Client: The target is a crAss001_48 related protein from Limosilactobacillus: MSNKELLDKIMVEKADLDSKLGRLEKFIRSSKFYDLLLQHRHVLLEQYKAMGSYSVALLERIILVRQEMGVFGNEDNRPSEYVSNTEEK

The starting antibody Fv is: VH: EVQLLESGGGLVQPGGSLRLSCAASGITFNEENSMYWVRQAPGKGLEWIGSIRFYGGVFTYYADSAKGRFTISRDNSKNTLYLQMNSLRAEDTAVYYCARGRVMGRFALDLWGQGTLVTVSS VL: DIQMTQSPSSLSASVGDRVTITCQASESVDSNYLAWYQQKPGKAPKLLIYRASSLQSGVPSRFSGSGSGTDFTLTISSLQPEDFATYYCQQNNIFLFNRSTFGGGTKVEIK

Co-folded model of the target and the binder:
């Protein structure tokens, strides 16, 4: 699998995870979250932390693969690159 | 060169409003970083006020002292972050810093602006 | 609700002394999100240590960090005149709904 193919697959995986993570965060921050029993709230918070850690790991893999391909983000001595993400709240 | 430059501080009366700017150079507001507002009252310690996260979606977070009064936003065309401060109080008097955290450093604040002074006084 | 309590609030030491500053969290903190900063009068803070024990680029090797759980330590192995500053710890785990907290600071004065 080429670095390009690997990068594309990780980015798709991360986008799917991030969609689910965002919906979970919105639910946890809503008043409806407090309608749940305490034990359910606790487990959902643990799930949120686990999904967040997974997302961070995928992002680190994306950064490393881009570095191997000679593609850099817009930081320090790297060429400028704008990476689209959700801009509206 | 990578830098942050705050502006927009000044003297304002209680109940007033002020918008701070943080101009970013050499930084893209993307999923690899998050941006933070941290303030420091004269002679006091550092206080986190709020942040904007660009991974997993765009999310904003606020300290209890800021909720409902302060809003973080950005203008991509100017590569600038804003802090809109409403209903200002004397205890909001501080130097306001913007700062950047990167995912590879687990969001430790590895870059800070010089700060801009906000004085809330009658 | 994570509180970060630094000790001592101030200290005086001689050039060459080993200086230890502690930071205690009110509950267990993921050390990946524990950082230390130096701030000199009239200046913005400067990152010293990230992930509890990793030295930031350009920071002298006399600075080190350690600890886990609730107890974290910043150590200056041989105090230099330029180390006169206030030092802050921070927890910044954004997956705790961005409950970032700084310690109260430790002012280091050189005798």

Consultant: Every structure and effect on binding here is a computed prediction, not a measurement.

Client: With each chain numbered sequentially, is VL L96I deleterious to binding?

Consultant: No, it is predicted to be neutral. VL Leu96, in CDR-L3, only grazes target Lys49, and isoleucine finds no lasting contact as the pose shifts. The starting sequence remains the working design.

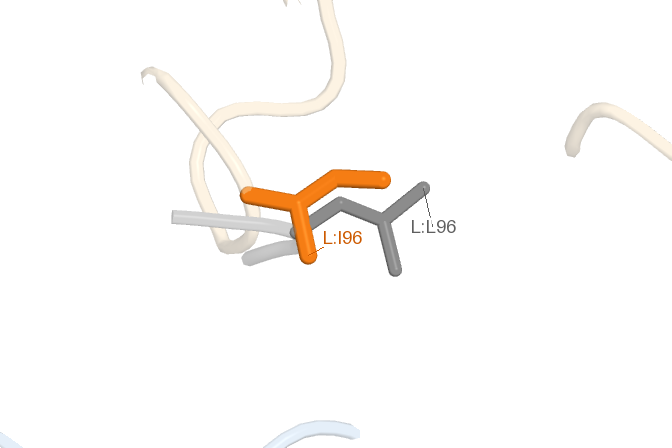
VL L96I, with the old binder overlaid on the new pose and no target residue close enough to draw; close-ups show old side chains gray, new ones orange and target residues blue. These views use one predicted model apiece and draw its polar contacts as dashes; the description keeps to bonds found in a majority of the models.

Client: Tell me what VH N33Y does to affinity.

Consultant: It leaves predicted affinity about unchanged. VH Asn33 in CDR-H1 brushes target Glu75, while the larger tyrosine has no steady partner. The binder shifts, bringing VH Val103 against target Glu60 and Ile63 and VH Met104 against target Leu64, but VL Phe97 leaves target Leu45 and Tyr48. These changes may cancel out, and the mutation is dropped.

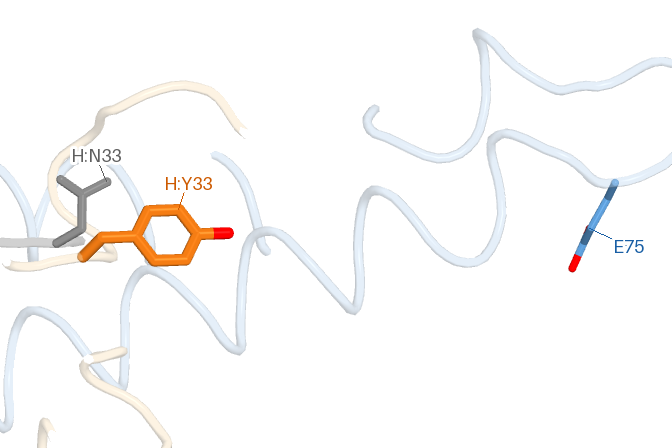
VH N33Y with target Glu75.

Client: What's VH G26A likely to do to binding?

Consultant: Likely nothing, by the prediction. VH Gly26 in CDR-H1 skims target Asn74, Glu75 and Asp76. Alanine adds a methyl group, but it finds nothing to rest on in the altered pose, so glycine stays.

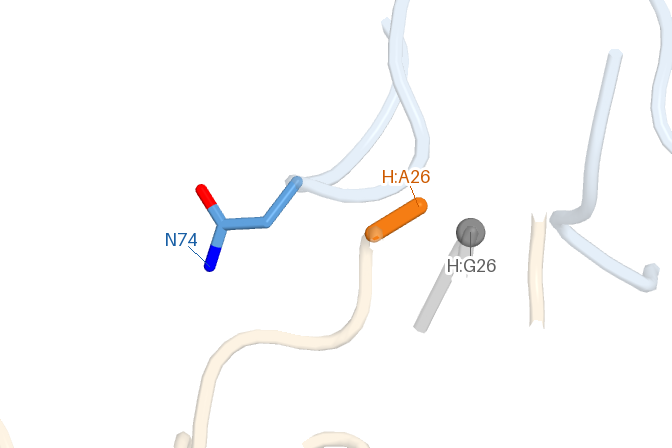
VH G26A with target Asn74.

Client: If the binder carried VH F59S, would its binding get stronger?

Consultant: No, modelled binding would stay about the same. VH Phe59 in CDR-H2 lies against target Glu25, and the small, polar serine gives up that contact. The ring therefore seems dispensable here, though the working design keeps it.

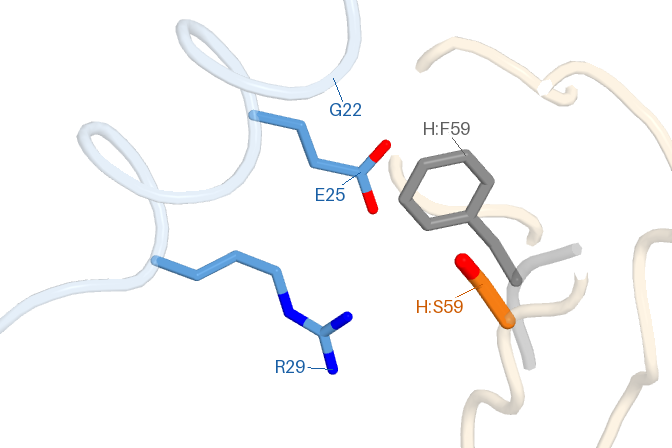
VH F59S with target Gly22, Glu25 and Arg29.

Client: Is the variant with VH F29L and VH F54T predicted to bind more strongly?

Consultant: No, it appears comparable. Neither position, in CDR-H1 and CDR-H2 respectively, steadily touches the target before or after. The pose adjusts so that VH Phe59 reaches target Gly22 and Lys26, while VL Phe97 loses target Leu45. Neither mutation is kept.

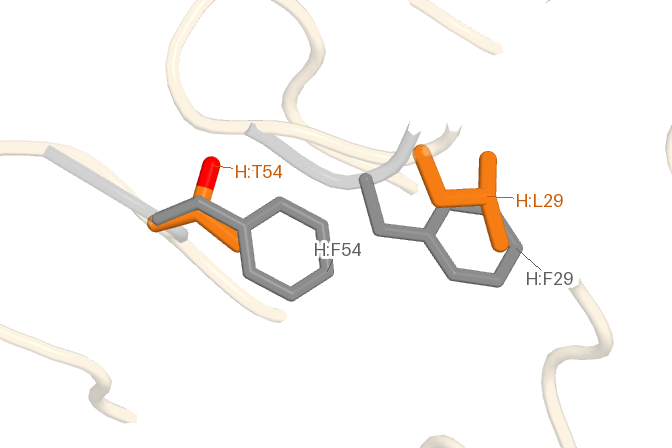
VH F29L and VH F54T, with the old binder overlaid on the new pose and no target residue close enough to draw.

Client: Does VH I27S with VH T28S weaken or strengthen binding?

Consultant: Neither; computed binding is steady. In CDR-H1, VH Ile27 just reaches target Glu75, and VH Thr28 rests on target Asn74 and hydrogen-bonds to it. The serines lose these contacts as the pose moves, suggesting that this hold on the target's loop contributes little. The working design is unchanged.

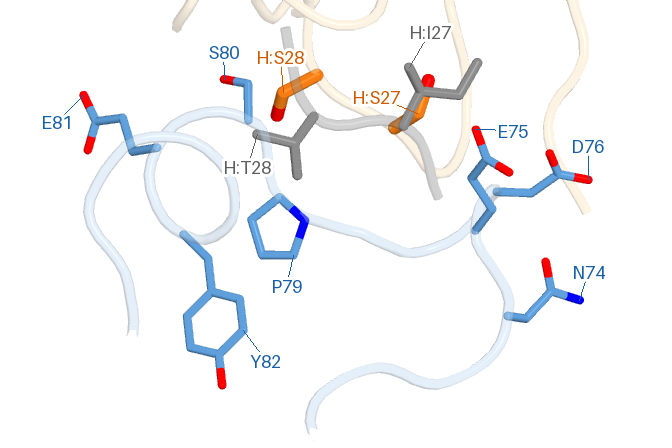
VH I27S and VH T28S with target residues including Asn74, Glu75 and Asp76.

Client: Is VH G57N deleterious to binding?

Consultant: No, it is expected to be neutral. Neither glycine nor asparagine engages the target steadily from this CDR-H2 position. The binder settles differently, and nearby VH Tyr55 trades target Val56 for Leu21, one hydrophobic partner for another. Glycine is retained.

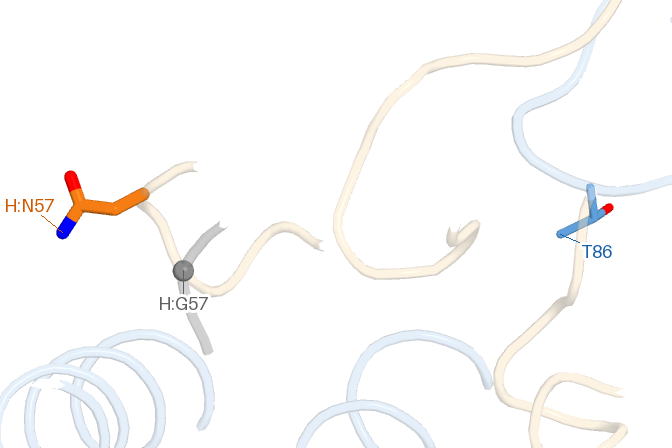
VH G57N with target Thr86.

Client: Tell me what VH G56A does to affinity.

Consultant: It raises predicted affinity. VH Gly56 in CDR-H2 hardly reaches target Lys14 and Asp18, whereas alanine sits against Asp18. Its methyl group plausibly fills a small gap beside the target helix, and alanine may also stiffen the loop. Elsewhere, VH Asp110 gains contact with target Tyr82, while VH Glu31 and VH Glu32 come away from target Leu59 and Ile63, respectively. This variant becomes the working design.

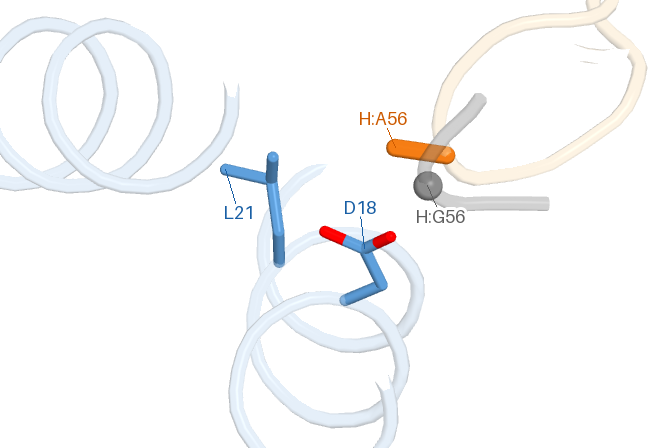
VH G56A with target Asp18 and Leu21.

Client: What are VH R106K and VH D110T together likely to do to binding?

Consultant: Likely nothing, as modelled. Both are in CDR-H3. Lysine preserves the positive charge of VH Arg106, along with its salt bridge to target Glu60 and its packing against target Val56.

VH Asp110 touches and hydrogen-bonds to target Tyr82, but sits near the like charge of target Glu81. Uncharged threonine leaves that tyrosine and rests on the glutamate, perhaps exchanging a useful bond for less repulsion. Contacts also form elsewhere with target Leu59, Ile63 and Leu64. The pair is not carried forward.

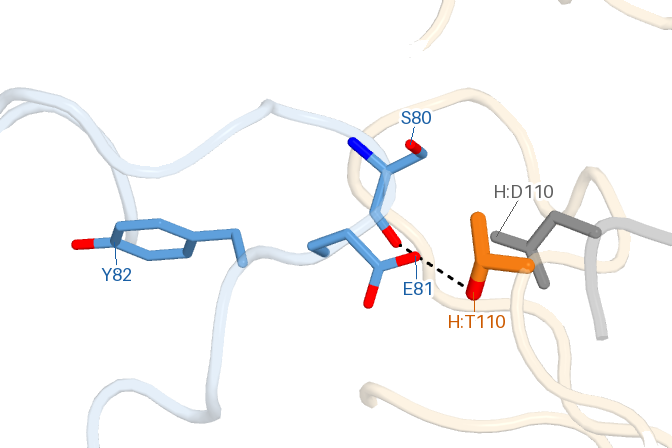
VH D110T with target Ser80, Glu81 and Tyr82.

Client: If the binder carried VH R106K alone, would binding get stronger?

Consultant: No, predicted binding would stay about the same. Lysine again bridges to target Glu60, though it now loses target Val56. The pose shifts, adding packing against target Leu59, Ile63 and Leu64. The losses include the salt bridge from VH Arg102 to target Glu81 and the hydrogen bond from VH Asp110 to target Tyr82. Either positive side chain seems adequate, and arginine stays.

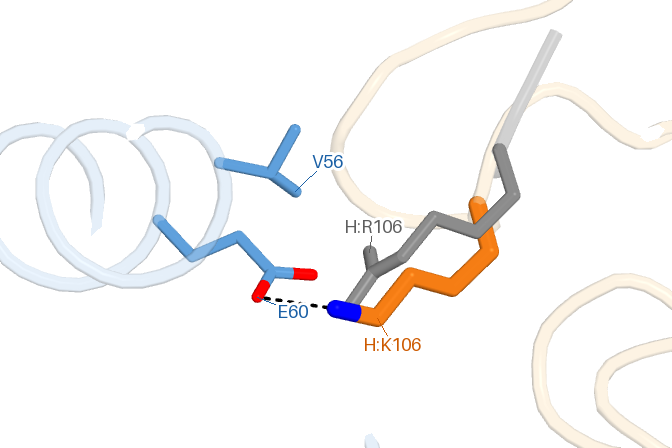
VH R106K with target Val56 and Glu60.

Client: Is the VH N30T variant predicted to bind more strongly?

Consultant: No, it appears comparable. VH Asn30 in CDR-H1 has only a glancing contact with target Asn74, which threonine does not maintain. Target Leu59 changes partners, from VH Tyr55 to VH Met104, so it stays covered. The mutation is set aside.

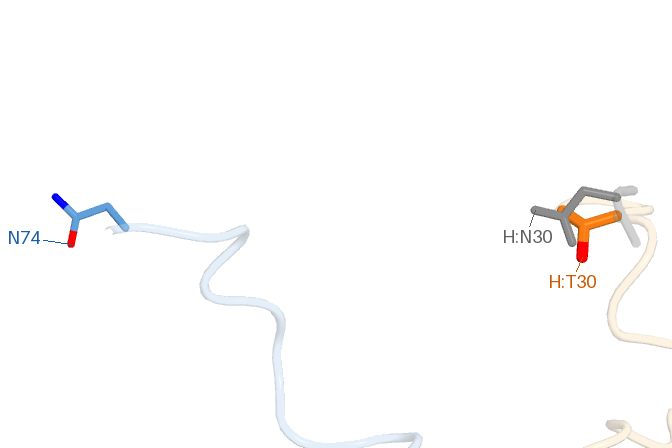
VH N30T with target Asn74.

Client: Does VH E31Y with VH V103L weaken or strengthen binding?

Consultant: It weakens predicted binding severely. VH Glu31 in CDR-H1 forms a salt bridge with target Lys14, despite lying near the negative target Asp18. VH Val103 in CDR-H3 nestles against target Val56 and Leu59.

The variant cannot be placed reliably on the target, so its contacts are unknown. Tyrosine removes the charge needed for the bridge, and leucine could crowd the helix, but neither mutation can be blamed individually. Both are discarded.

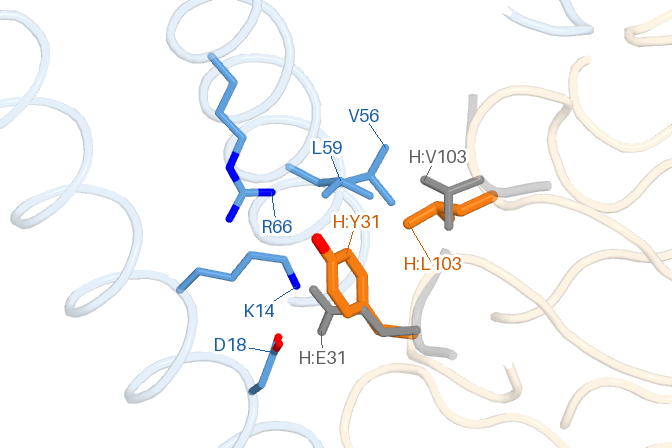
VH E31Y and VH V103L with target Lys14, Asp18, Val56, Leu59 and Arg66.

Client: Is VH R102Y deleterious to binding?

Consultant: No; it is predicted to be advantageous. VH Arg102 in CDR-H3 lies along target Glu81 and Tyr82, forming a salt bridge with the glutamate. Tyrosine keeps only the contact with target Tyr82, which suggests that an aromatic partner suits this loop better than a flexible, charged one.

The accompanying shift may contribute too. VH Glu31 and VH Glu32 regain target Leu59 and Ile63, and VH Phe59 meets target Arg29. Meanwhile, VH Val103 leaves target Val56, VL Phe97 leaves target Tyr48, and VH Asp110 loses its hydrogen bond to target Tyr82. VH R102Y joins VH G56A in the working design.

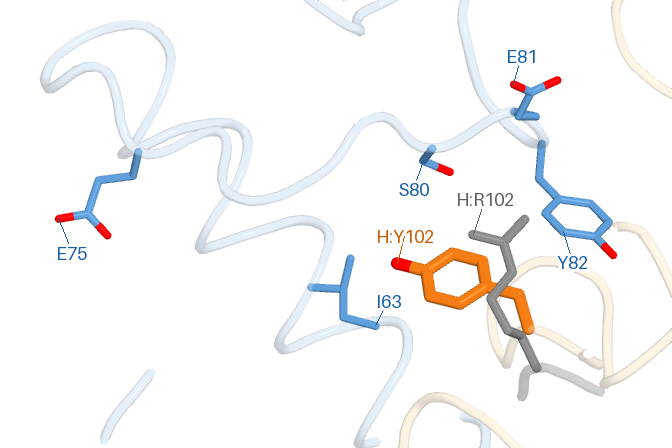
VH R102Y with target residues including Glu81 and Tyr82.

Client: Tell me what VH D110L does to affinity.

Consultant: It lowers computed affinity. VH Asp110 rests against target Tyr82, whereas leucine merely grazes target Glu81. As the binder moves, VH Met104 also loses target Tyr82, VH Phe59 loses target Arg29, and VL Phe95 loses target Leu21. New salt bridges to target Arg66 and Asp76 apparently fail to compensate.

Threonine is tolerated here in the earlier paired variant, so the trouble may be leucine's hydrophobic bulk more than the missing charge. Aspartate stays.

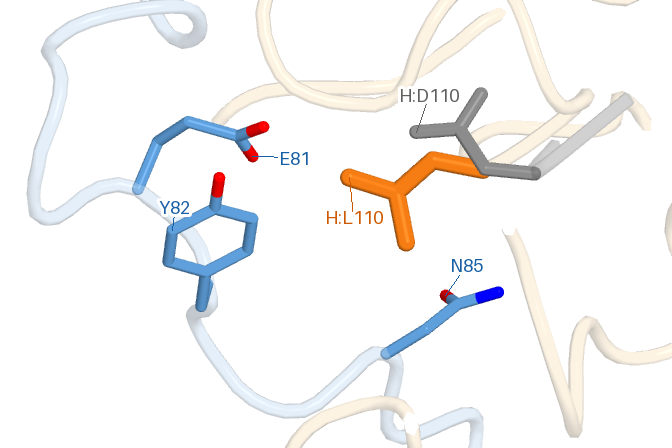
VH D110L with target Glu81, Tyr82 and Asn85.

Client: What are VH Y55L and VL S57Y together likely to do to binding?

Consultant: Likely enhance it, according to the prediction. VH Tyr55 in CDR-H2 contacts target Lys14, Ser55, Val56 and Leu59, hydrogen-bonding to the target's Ser55 side chain and its backbone at Ser55 and Val56. Leucine has no hydroxyl for those bonds and only skims the patch.

In CDR-L2, VL Ser57 lightly touches target Glu81 and Ser84, while the longer tyrosine settles against hydrophobic target Val83. VL Phe97 also recovers target Tyr48, though VL Phe95 and VL Leu96 lose target Leu21 and Lys49. The new packing may outweigh the losses, but neither mutation appears alone, so the credit belongs to the pair. Both enter the working design.

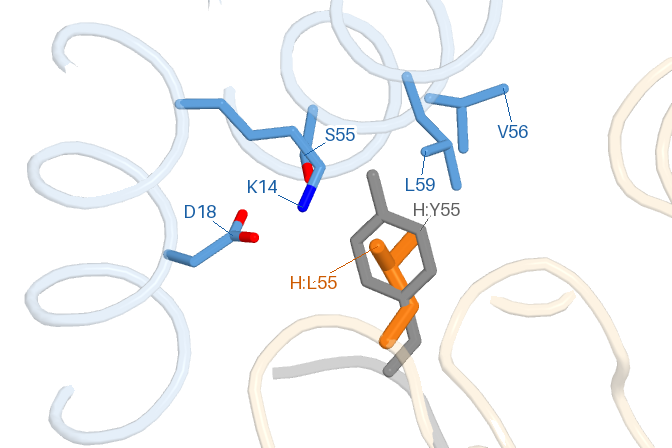
VH Y55L with target Lys14, Asp18, Ser55, Val56 and Leu59.

Client: Which design is best overall?

Consultant: The one carrying VH Y55L, VH G56A, VH R102Y and VL S57Y. It is predicted to bind far better than the start, with a confidently modelled interface: VH: EVQLLESGGGLVQPGGSLRLSCAASGITFNEENSMYWVRQAPGKGLEWIGSIRFLAGVFTYYADSAKGRFTISRDNSKNTLYLQMNSLRAEDTAVYYCARGYVMGRFALDLWGQGTLVTVSS VL: DIQMTQSPSSLSASVGDRVTITCQASESVDSNYLAWYQQKPGKAPKLLIYRASSLQYGVPSRFSGSGSGTDFTLTISSLQPEDFATYYCQQNNIFLFNRSTFGGGTKVEIK

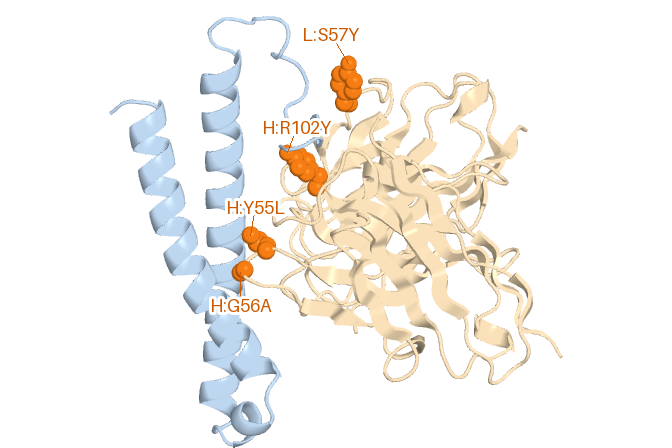
The whole final complex, with the target pale blue, the binder pale orange and side chains that differ from the start as orange spheres.

Client: What does this target want from a binder?

Consultant: Along its helices, the predictions favor hydrophobic packing flanked by complementary charges. VH Val103 and VH Met104 together cover target Leu59, Ile63 and Leu64, while VL Phe95 and VL Phe97 cover the area around target Tyr48. VH Glu31 pairs with target Lys14, VH Arg53 with target Glu25, and VH Arg106 with target Glu60, where lysine also serves. Beside target Asp18, VH Ala56 is preferred to glycine.

At the target's Tyr82 and Val83 loop, they favor aromatic VH Tyr102, a small polar residue at VH position 110, and VL Tyr57 in combination with VH Leu55. They offer little reward for changing the fringes of CDR-H1, and they argue against leucine at VH position 110 and against combining VH E31Y with VH V103L.